The starting design is a 118-residue nanobody (VHH) that has no reliably predicted position on its target, an Rrf2 family transcriptional regulator from Pleomorphomonas. All structures and binding outcomes described here are computed predictions, not measurements.

Target sequence: MKINAVTHGALRILMICGDGEAVTLPEMADRLGMPEARVIRSCNALARAGLLVGRRGRGGGYCLSRPAAEISVLSVIDLFEPEDDMRVCGRADARACENCPLAGACAQAYRAMRDELATITVADILIGHARPPALSSA

Starting design: QVQLQESGGGLVQPGGSLRLSCAASGFTFGRYFMSWVRQAPGEGREWVSSIIRSDSETYYADSVKGRFTIARDNVKNTLYLLMDSLKSDDTAVYYCARIGAREEDSSWGQGTQVTVSS

Folding the sequences together gives this model.
């Protein structure tokens, strides 16, 4: 499984907004090390999906539409990678898979990855990320 | 070609119910987030509700929570919005939307009018 850079950036936006305070687009861009134009795209997609809510006022900004504990990582992956099956097997040809002896095992592995990701929330990532690693204090 | 066609709008009294449908074609419907968005006269577009793929995580704007239910049928490639306890401020054109990561990957229907008046 590979989570592409756009998906990873979207997850980081949700983590940045996970404290409940509105975060402006320039602040997000600065924290992510990304051009504001890319951040805007991800925020717009997240807002169209109902995961972010825009705030009125000075400079704008975004916050989560619901608690971070209610936003699954799988839902974010599915939003940004709908055509990517998160395949365990590299074969794309359906005809080649009809008689593949690994087809059942690959389908089972794919389902297990999805089931696990469905239980992981933005809040779970925040809890793990909030603990400073020993490397960052060196 | 991506096509989204809304139906089921109409005139209804306050407190009434409507069921909107959106027929989808030209893409793998079951792989996409789908949303309902509405636009009242003279207003900007307002996000109403979203549903993830067939795994059925649903999201609602605070203004409709508890009154509206989003659903999908991935066999019939159809998105639904069940609207109960309708209020006059629910009056709008309702759009079905396929949500993509890039704006060019997102698509809109033509809309269906819902009018709530006594």
């Amino acid at each position: 499984m590979k989570i592409n850079a756009v998906t990873h950036g979207a997850l980081r936006i949700l983590m940045i907004c996970g404290d409940g305070e509105a975060v402006t687009l320039p602040e997000m861009a600065d924290r992510l090390g990304m051009p504001e134009a890319r951040v805007i795209r991800s925020c717009n997609a997240l807002a169209r999906a109902g995961l972010l809510v825009g705030r009125r006022g000075r400079g704008g900004g975004y916050c989560l539409s619901r608690p971070a504990a209610e936003i699954s990582v799988l839902s974010v992956i599915d939003l940004f990678e709908p055509e990517d099956d998160m395949r365990v097997c590299g074969r794309a040809d359906a005809r080649a898979c009809e008689n593949c002896p690994l087809a059942g095992a690959c389908a089972q592995a794919y389902r297990a990855m999805r089931d696990e990701l469905a239980t992981i929330t933005v809040a779970d990532i925040l809890i793990g990320h909030a603990r400073p690693p020993a490397l960052s204090s060196a | 070609q991506v096509q989204l066609q809304e139906s089921g709008g109409g005139l209804v009294q306050p407190g009434g119910s409507l069921r909107l449908s959106c027929a989808a074609s030209g893409f793998t419907f079951g792989r996409y987030f789908m949303s309902w968005v509405r636009q009242a006269p003279g207003e900007g577009r307002e996000w109403v509700s979203s549903i993830i793929r067939s795994d059925s995580e649903t999201y609602y704007a605070d203004s409709v929570k508890g009154r509206f239910t989003i659903a999908r049928d991935n066999v019939k490639n159809t998105l639904y919005l069940l609207m109960d306890s309708l209020k006059s401020d629910d009056t709008a054109v309702y759009y079905c939307a396929r949500i993509g990561a890039r704006e060019e990957d997102s698509s809109w229907g033509q809309g269906t009018q819902v009018t709530v008046s006594s």

Residues are numbered sequentially along each chain, not by an antibody scheme. Each trial is made on, and compared with, the working design, meaning the best-ranked sequence up to that point.

In trial 1, p.Ala101Tyr in CDR3 ranks worse than the starting design. The replacement exchanges a methyl group for a large aromatic side chain. Neither version docks in a dependable way, so no contact explains the result.

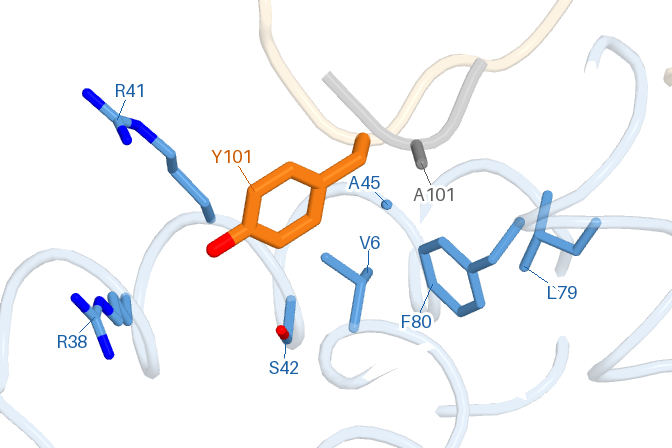
The p.Ala101Tyr site with target Arg41, Ala45, Leu79 and Phe80, showing the old side chain in gray, the new one in orange and target residues in blue. Each close-up shows one of several predicted models, with close polar atoms joined by dashes; some don't hold up in repeat predictions, and the text doesn't count them.

Trial 2, p.Arg31Tyr/p.Gly100Trp, scores below the working design. CDR1 loses a positive charge and gains a ring, while CDR3 trades a flexible glycine for the bulkiest side chain. The binder's placement stays uncertain, and the two effects cannot be separated.

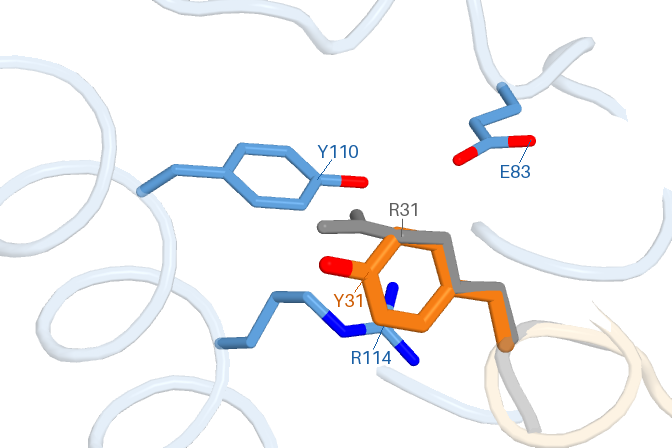
The p.Arg31Tyr site with target Glu83, Tyr110 and Arg114, the old binder overlaid on the new pose.

With p.Ser50Gly/p.Tyr59Arg in trial 3, predicted binding is reduced. Both replacements lie in CDR2, one removing a small hydroxyl side chain and the other putting a positive charge in place of a ring. No trustworthy interface exists before or after to show why.

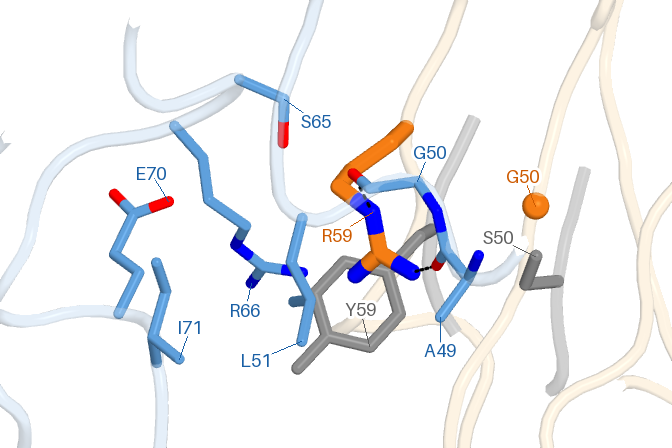
The p.Ser50Gly/p.Tyr59Arg sites with target Ala49, Leu51, Arg66 and Ile71.

Trial 4 tests p.Arg53Ala/p.Ile99Trp, which is predicted to be damaging. It cuts back a long, charged CDR2 side chain and enlarges a hydrophobic one in CDR3. The binding mode remains undefined, leaving the cause open.

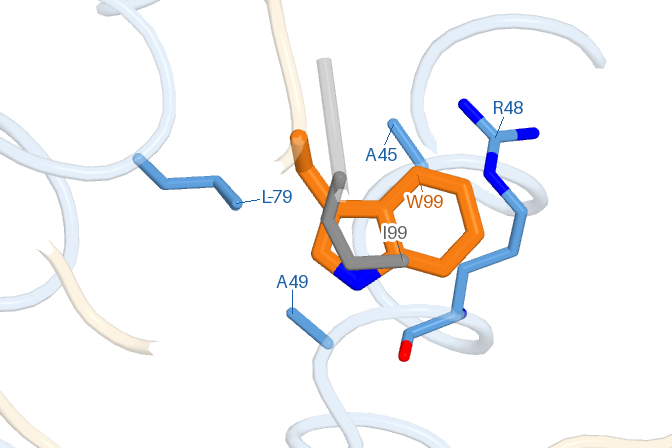
The p.Ile99Trp site with target Ala45, Arg48, Ala49 and Leu79.

In trial 5, p.Tyr32Leu/p.Arg53Glu ranks worse. CDR1 gives up an aromatic ring and its hydroxyl, and a CDR2 charge is reversed. Again there are no reliable contacts to compare, and the starting sequence remains the working design.

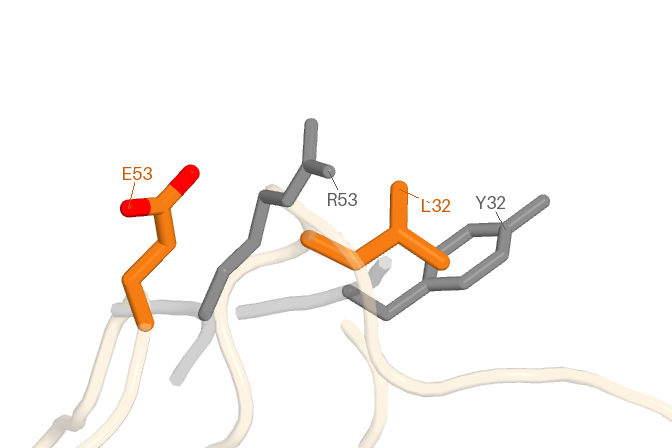
The p.Tyr32Leu/p.Arg53Glu sites, with the old binder overlaid on the new pose and no target residue near enough to draw.

Trial 6, p.Arg31Ser/p.Ser106Asp, scores above the working design, and both replacements are carried forward. The nanobody now takes up a well-defined position. Its Ser31 in CDR1 rests against target Glu83, and its Asp106 in CDR3 forms a salt bridge with Arg48 on a target helix. The new charge pair may anchor CDR3, and serine may fit beside the target's loop more easily than arginine. Because the replacements arrive together, neither can be credited alone.

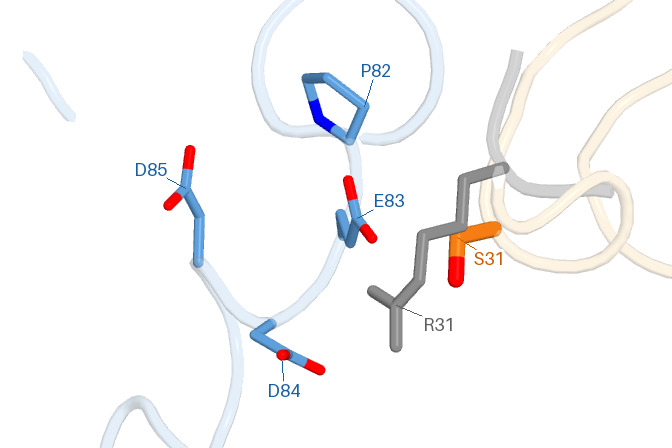
The p.Arg31Ser site with target Pro82, Glu83, Asp84 and Asp85.

In trial 7, p.Ser31Met/p.Arg53Gln ranks far worse. In the working design, binder Arg53 makes a salt bridge with target Asp78 and hydrogen bonds to it through its own backbone. It also hydrogen bonds to target Tyr110 and the backbone of Glu81, and lies against target Arg114 despite their like charges. Neutral glutamine cannot keep the salt bridge, and methionine adds bulk where binder Ser31 meets target Glu83. Either might explain why the variant has no settled position.

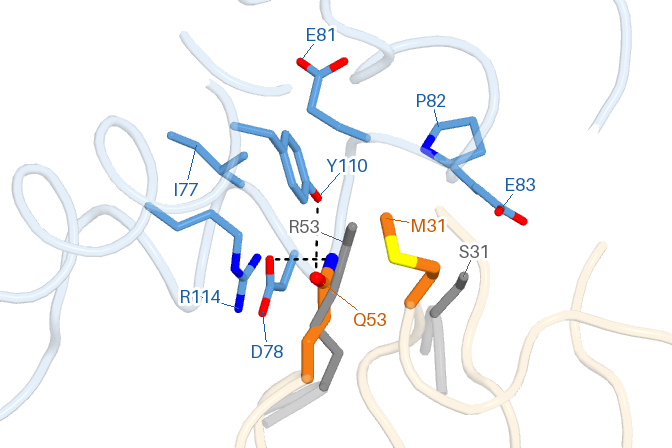
The p.Ser31Met/p.Arg53Gln sites with target Asp78, Glu81, Glu83, Tyr110 and Arg114.

Trial 8 introduces p.Ile52His/p.Glu57Gln in CDR2, and predicted binding is greatly reduced. Beforehand, binder Ile52 sits against target Ser75 and Asp78, and binder Glu57 hydrogen bonds to target Ser72. Afterwards, the complex is no longer reliably modelled. A flat, polar histidine may fit the helix surface less well than isoleucine, although removing the charge at position 57 could also contribute.

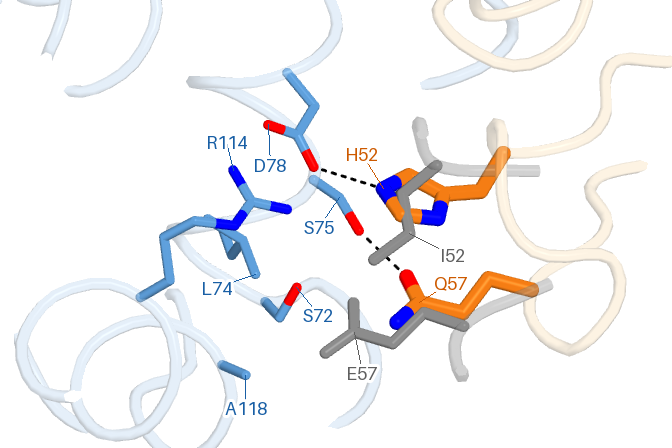
The p.Ile52His/p.Glu57Gln sites with target Ser72, Leu74, Ser75 and Asp78.

The pair in trial 9, p.Arg53Ile/p.Glu103Asp, scores far below the working design. Isoleucine can make none of the polar side-chain contacts of binder Arg53, and aspartate shortens the CDR3 residue that leans on target Arg48. The variant loses its defined placement, and the share due to each replacement is unknown.

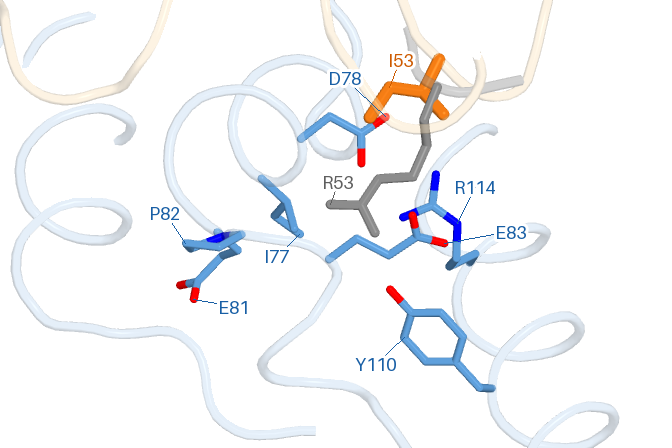
The p.Arg53Ile site with target Asp78, Glu81, Tyr110 and Arg114.

In trial 10, p.Ser31Tyr/p.Arg53Asn is predicted to be strongly damaging. A large ring replaces the serine beside target Glu83, while the short, uncharged asparagine cannot form a salt bridge with target Asp78. As in trial 7, added bulk at binder position 31 coincides with lost charge at 53, and the docking becomes uncertain.

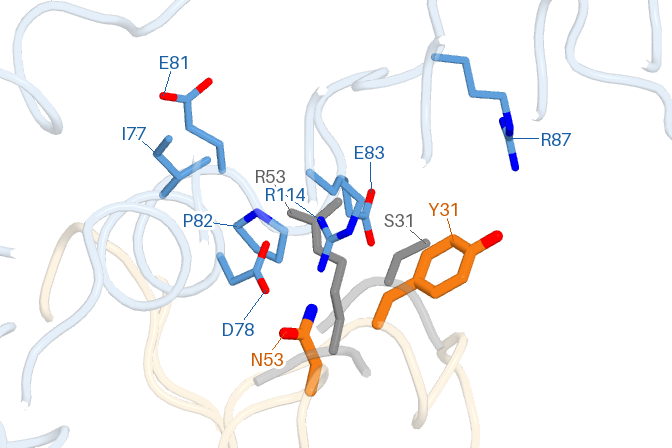
The p.Ser31Tyr/p.Arg53Asn sites with target Asp78, Glu81, Glu83 and Arg114.

Trial 11 makes the single replacement p.Ser35His, which ranks much worse. Binder Ser35, at the end of CDR1, has no consistent contact with the target, so lost contacts do not explain why the variant cannot be placed. This position usually points into the nanobody fold, and histidine may disturb the support for the neighbouring loops.

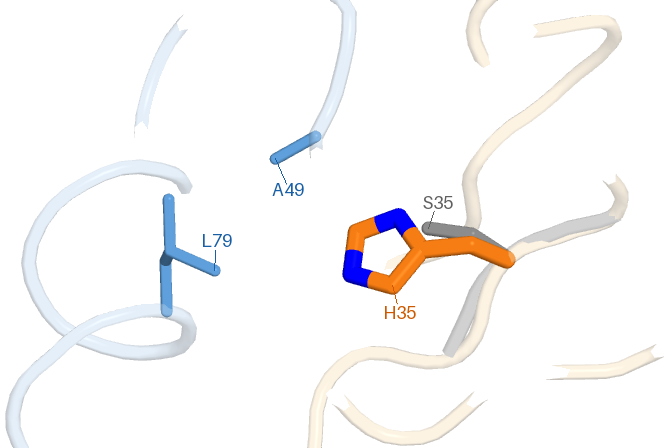
The p.Ser35His site with target Ala49 and Leu79, the variant overlaid on the earlier design's pose.

With p.Arg53Val/p.Glu57Trp in trial 12, predicted binding is greatly improved, and this variant becomes the working design. Binder Val53 keeps the backbone hydrogen bond to target Asp78 and still touches Asp78 and Arg114. It gives up arginine's salt bridge and side-chain hydrogen bonds, but also removes the like charge beside target Arg114.

At binder position 57, the hydrogen bond to target Ser72 gives way to a broad contact. Trp57 lies across target Glu70, Ser72, Ala118 and Thr121 and hydrogen bonds to the backbone of Ala118. An indole plausibly suits this patch because it covers more surface, offers a hydrogen bond donor and brings no negative charge near target Glu70. This trial alone does not separate the two replacements.

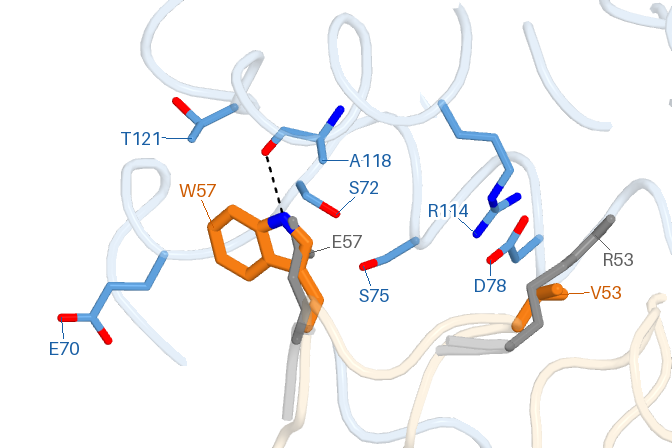
The p.Arg53Val/p.Glu57Trp sites with target Glu70, Ser72, Asp78, Arg114, Ala118 and Thr121.

Trial 13, p.Val53Trp, scores far below the new working design. Valine fits against target Asp78 and Arg114, whereas the tryptophan variant has no dependable binding mode. A large, rigid ring is probably hard to accommodate among these charged side chains.

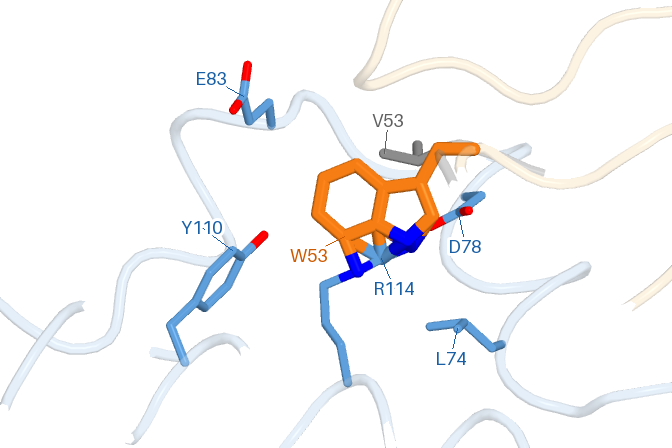
The p.Val53Trp site with target Leu74, Asp78, Tyr110 and Arg114.

In trial 14, p.Ile52Gly/p.Val53Ala leaves predicted binding essentially unchanged, and the working design is retained. Binder Ile52 contacts target Leu74, Ser75 and Asp78, but glycine only grazes Ser75. Binder Ala53 likewise just brushes target Asp78 and Arg114, without valine's backbone hydrogen bond. Meanwhile, binder Thr28 gains a hydrogen bond to target Glu83, and binder Tyr32 gains one to that residue's backbone. These CDR1 contacts may offset what CDR2 loses.

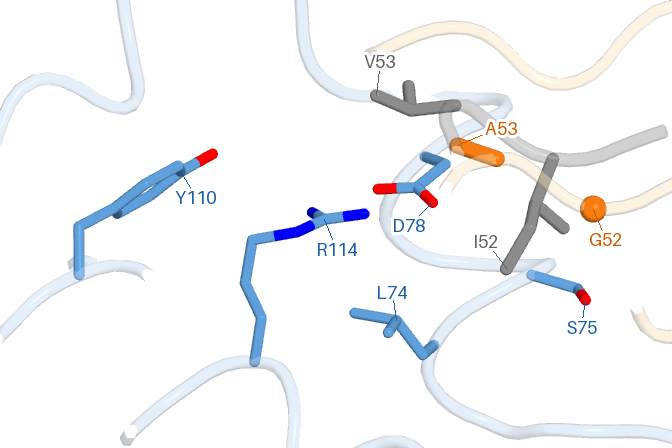
The p.Ile52Gly/p.Val53Ala sites with target Leu74, Ser75, Asp78 and Arg114.

Trial 15, p.Val53Arg, is predicted to be advantageous and is carried forward. Back at binder position 53, arginine keeps valine's contacts and adds salt bridges with target Asp78 and Asp84, along with hydrogen bonds to target Tyr110 and the Glu81 backbone. These appear to outweigh any repulsion from target Arg114. The resulting sequence differs from the trial 6 design only by p.Glu57Trp, which points to tryptophan, not valine, as the source of the gain in trial 12.

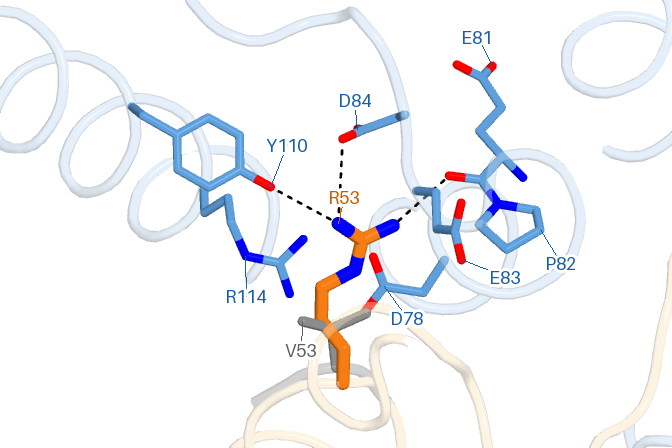
The p.Val53Arg site with target Asp78, Glu81, Asp84, Tyr110 and Arg114.

In trial 16, p.Arg53Asp ranks far worse. The arginine that bridges target Asp78 and Asp84 becomes a short acidic residue, and the binder no longer holds a clear position. Repulsion from this acidic patch, added to the lost bonds, is the likely cause. Any attraction to target Arg114 seems insufficient to compensate.

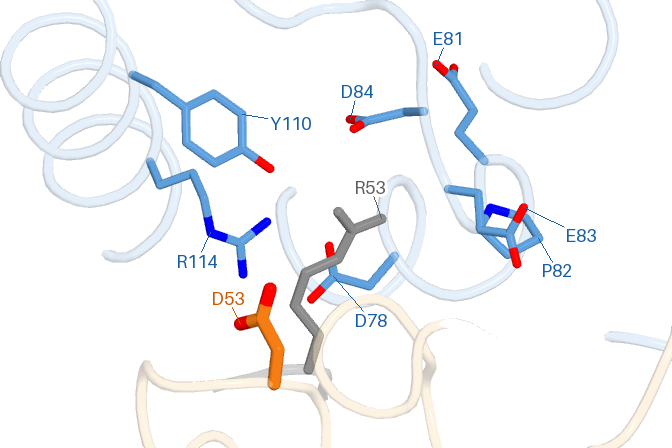
The p.Arg53Asp site with target Asp78, Glu81, Asp84 and Arg114, the variant overlaid on the earlier design's pose.

Trial 17 tests p.Tyr32Leu alone, and predicted binding is reduced. Binder Tyr32 lies against target Pro82 and Glu83 and hydrogen bonds to Glu83, whereas leucine makes no lasting contact. The backbone hydrogen bond between binder Ser31 and target Glu83 also disappears. In CDR2, Arg53 leaves target Arg114 and gains a hydrogen bond to the backbone of target Asp78, Ser54 bonds to target Arg114, and Trp57 settles against target Ala118. These adjustments apparently do not make up for the loss of CDR1 contacts with the target's loop.

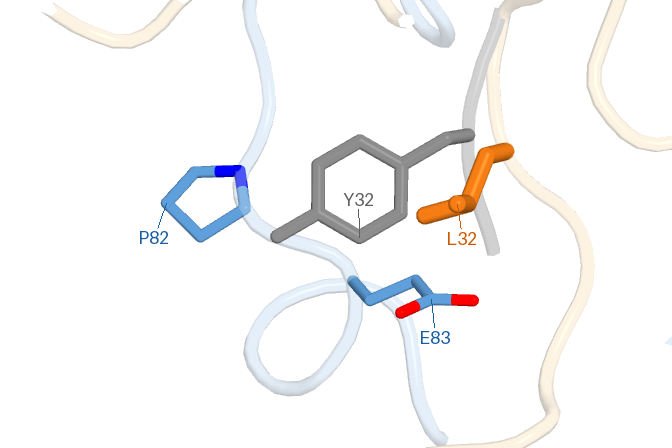
The p.Tyr32Leu site with target Pro82 and Glu83.

The best design overall is that of trial 15, which carries p.Arg31Ser/p.Glu57Trp/p.Ser106Asp relative to the start. It ranks far better than the starting design, and its interface is predicted with confidence.

Final design: QVQLQESGGGLVQPGGSLRLSCAASGFTFGSYFMSWVRQAPGEGREWVSSIIRSDSWTYYADSVKGRFTIARDNVKNTLYLLMDSLKSDDTAVYYCARIGAREEDDSWGQGTQVTVSS

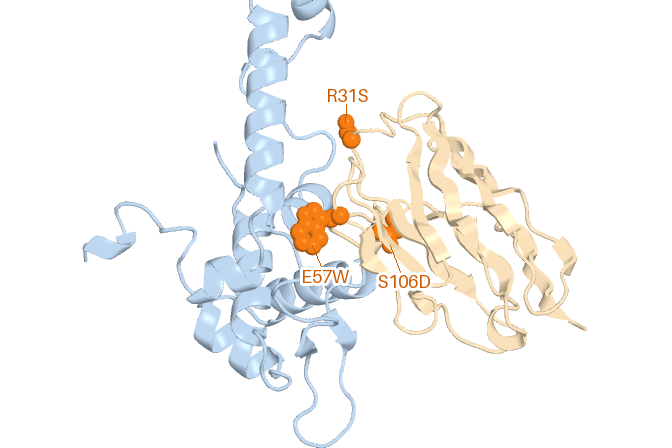
The whole final complex, with the target in pale blue, the binder in pale orange and the side chains that differ from the start as orange spheres.

Against this target, the predictions favor an interface centred on CDR2. The best-supported choices are tryptophan at binder position 57, covering the patch around target Ser72 and Ala118, and arginine at 53, reaching target Asp78 and Asp84. With Trp57 present, a small nonpolar residue at 53 is workable but ranks below arginine. In CDR1, tyrosine is preferred to leucine at 32, where it engages target Pro82 and Glu83. A small serine at binder position 31 and an aspartate at 106, the latter paired with target Arg48, are favored as a combination.

The rest of the modelled interface is less directly tested. Binder Phe33, Ile52 and Tyr59 set nonpolar surface against the target helix around Ser75, while framework Trp47 and CDR2 Ser50 hydrogen bond to the backbone of target Ala49. In CDR3, Ile99, Gly100 and Glu103 gather around target Arg48, and Ala101 meets target Phe80.

The predictions disfavor an acidic or bulky aromatic residue at binder position 53, histidine at 35 and, in the starting sequence, tyrosine at 101. Large side chains at 31, tryptophan at 99 or 100, histidine at 52 and arginine at 59 appear only in paired replacements that rank worse, so the case against each is less certain.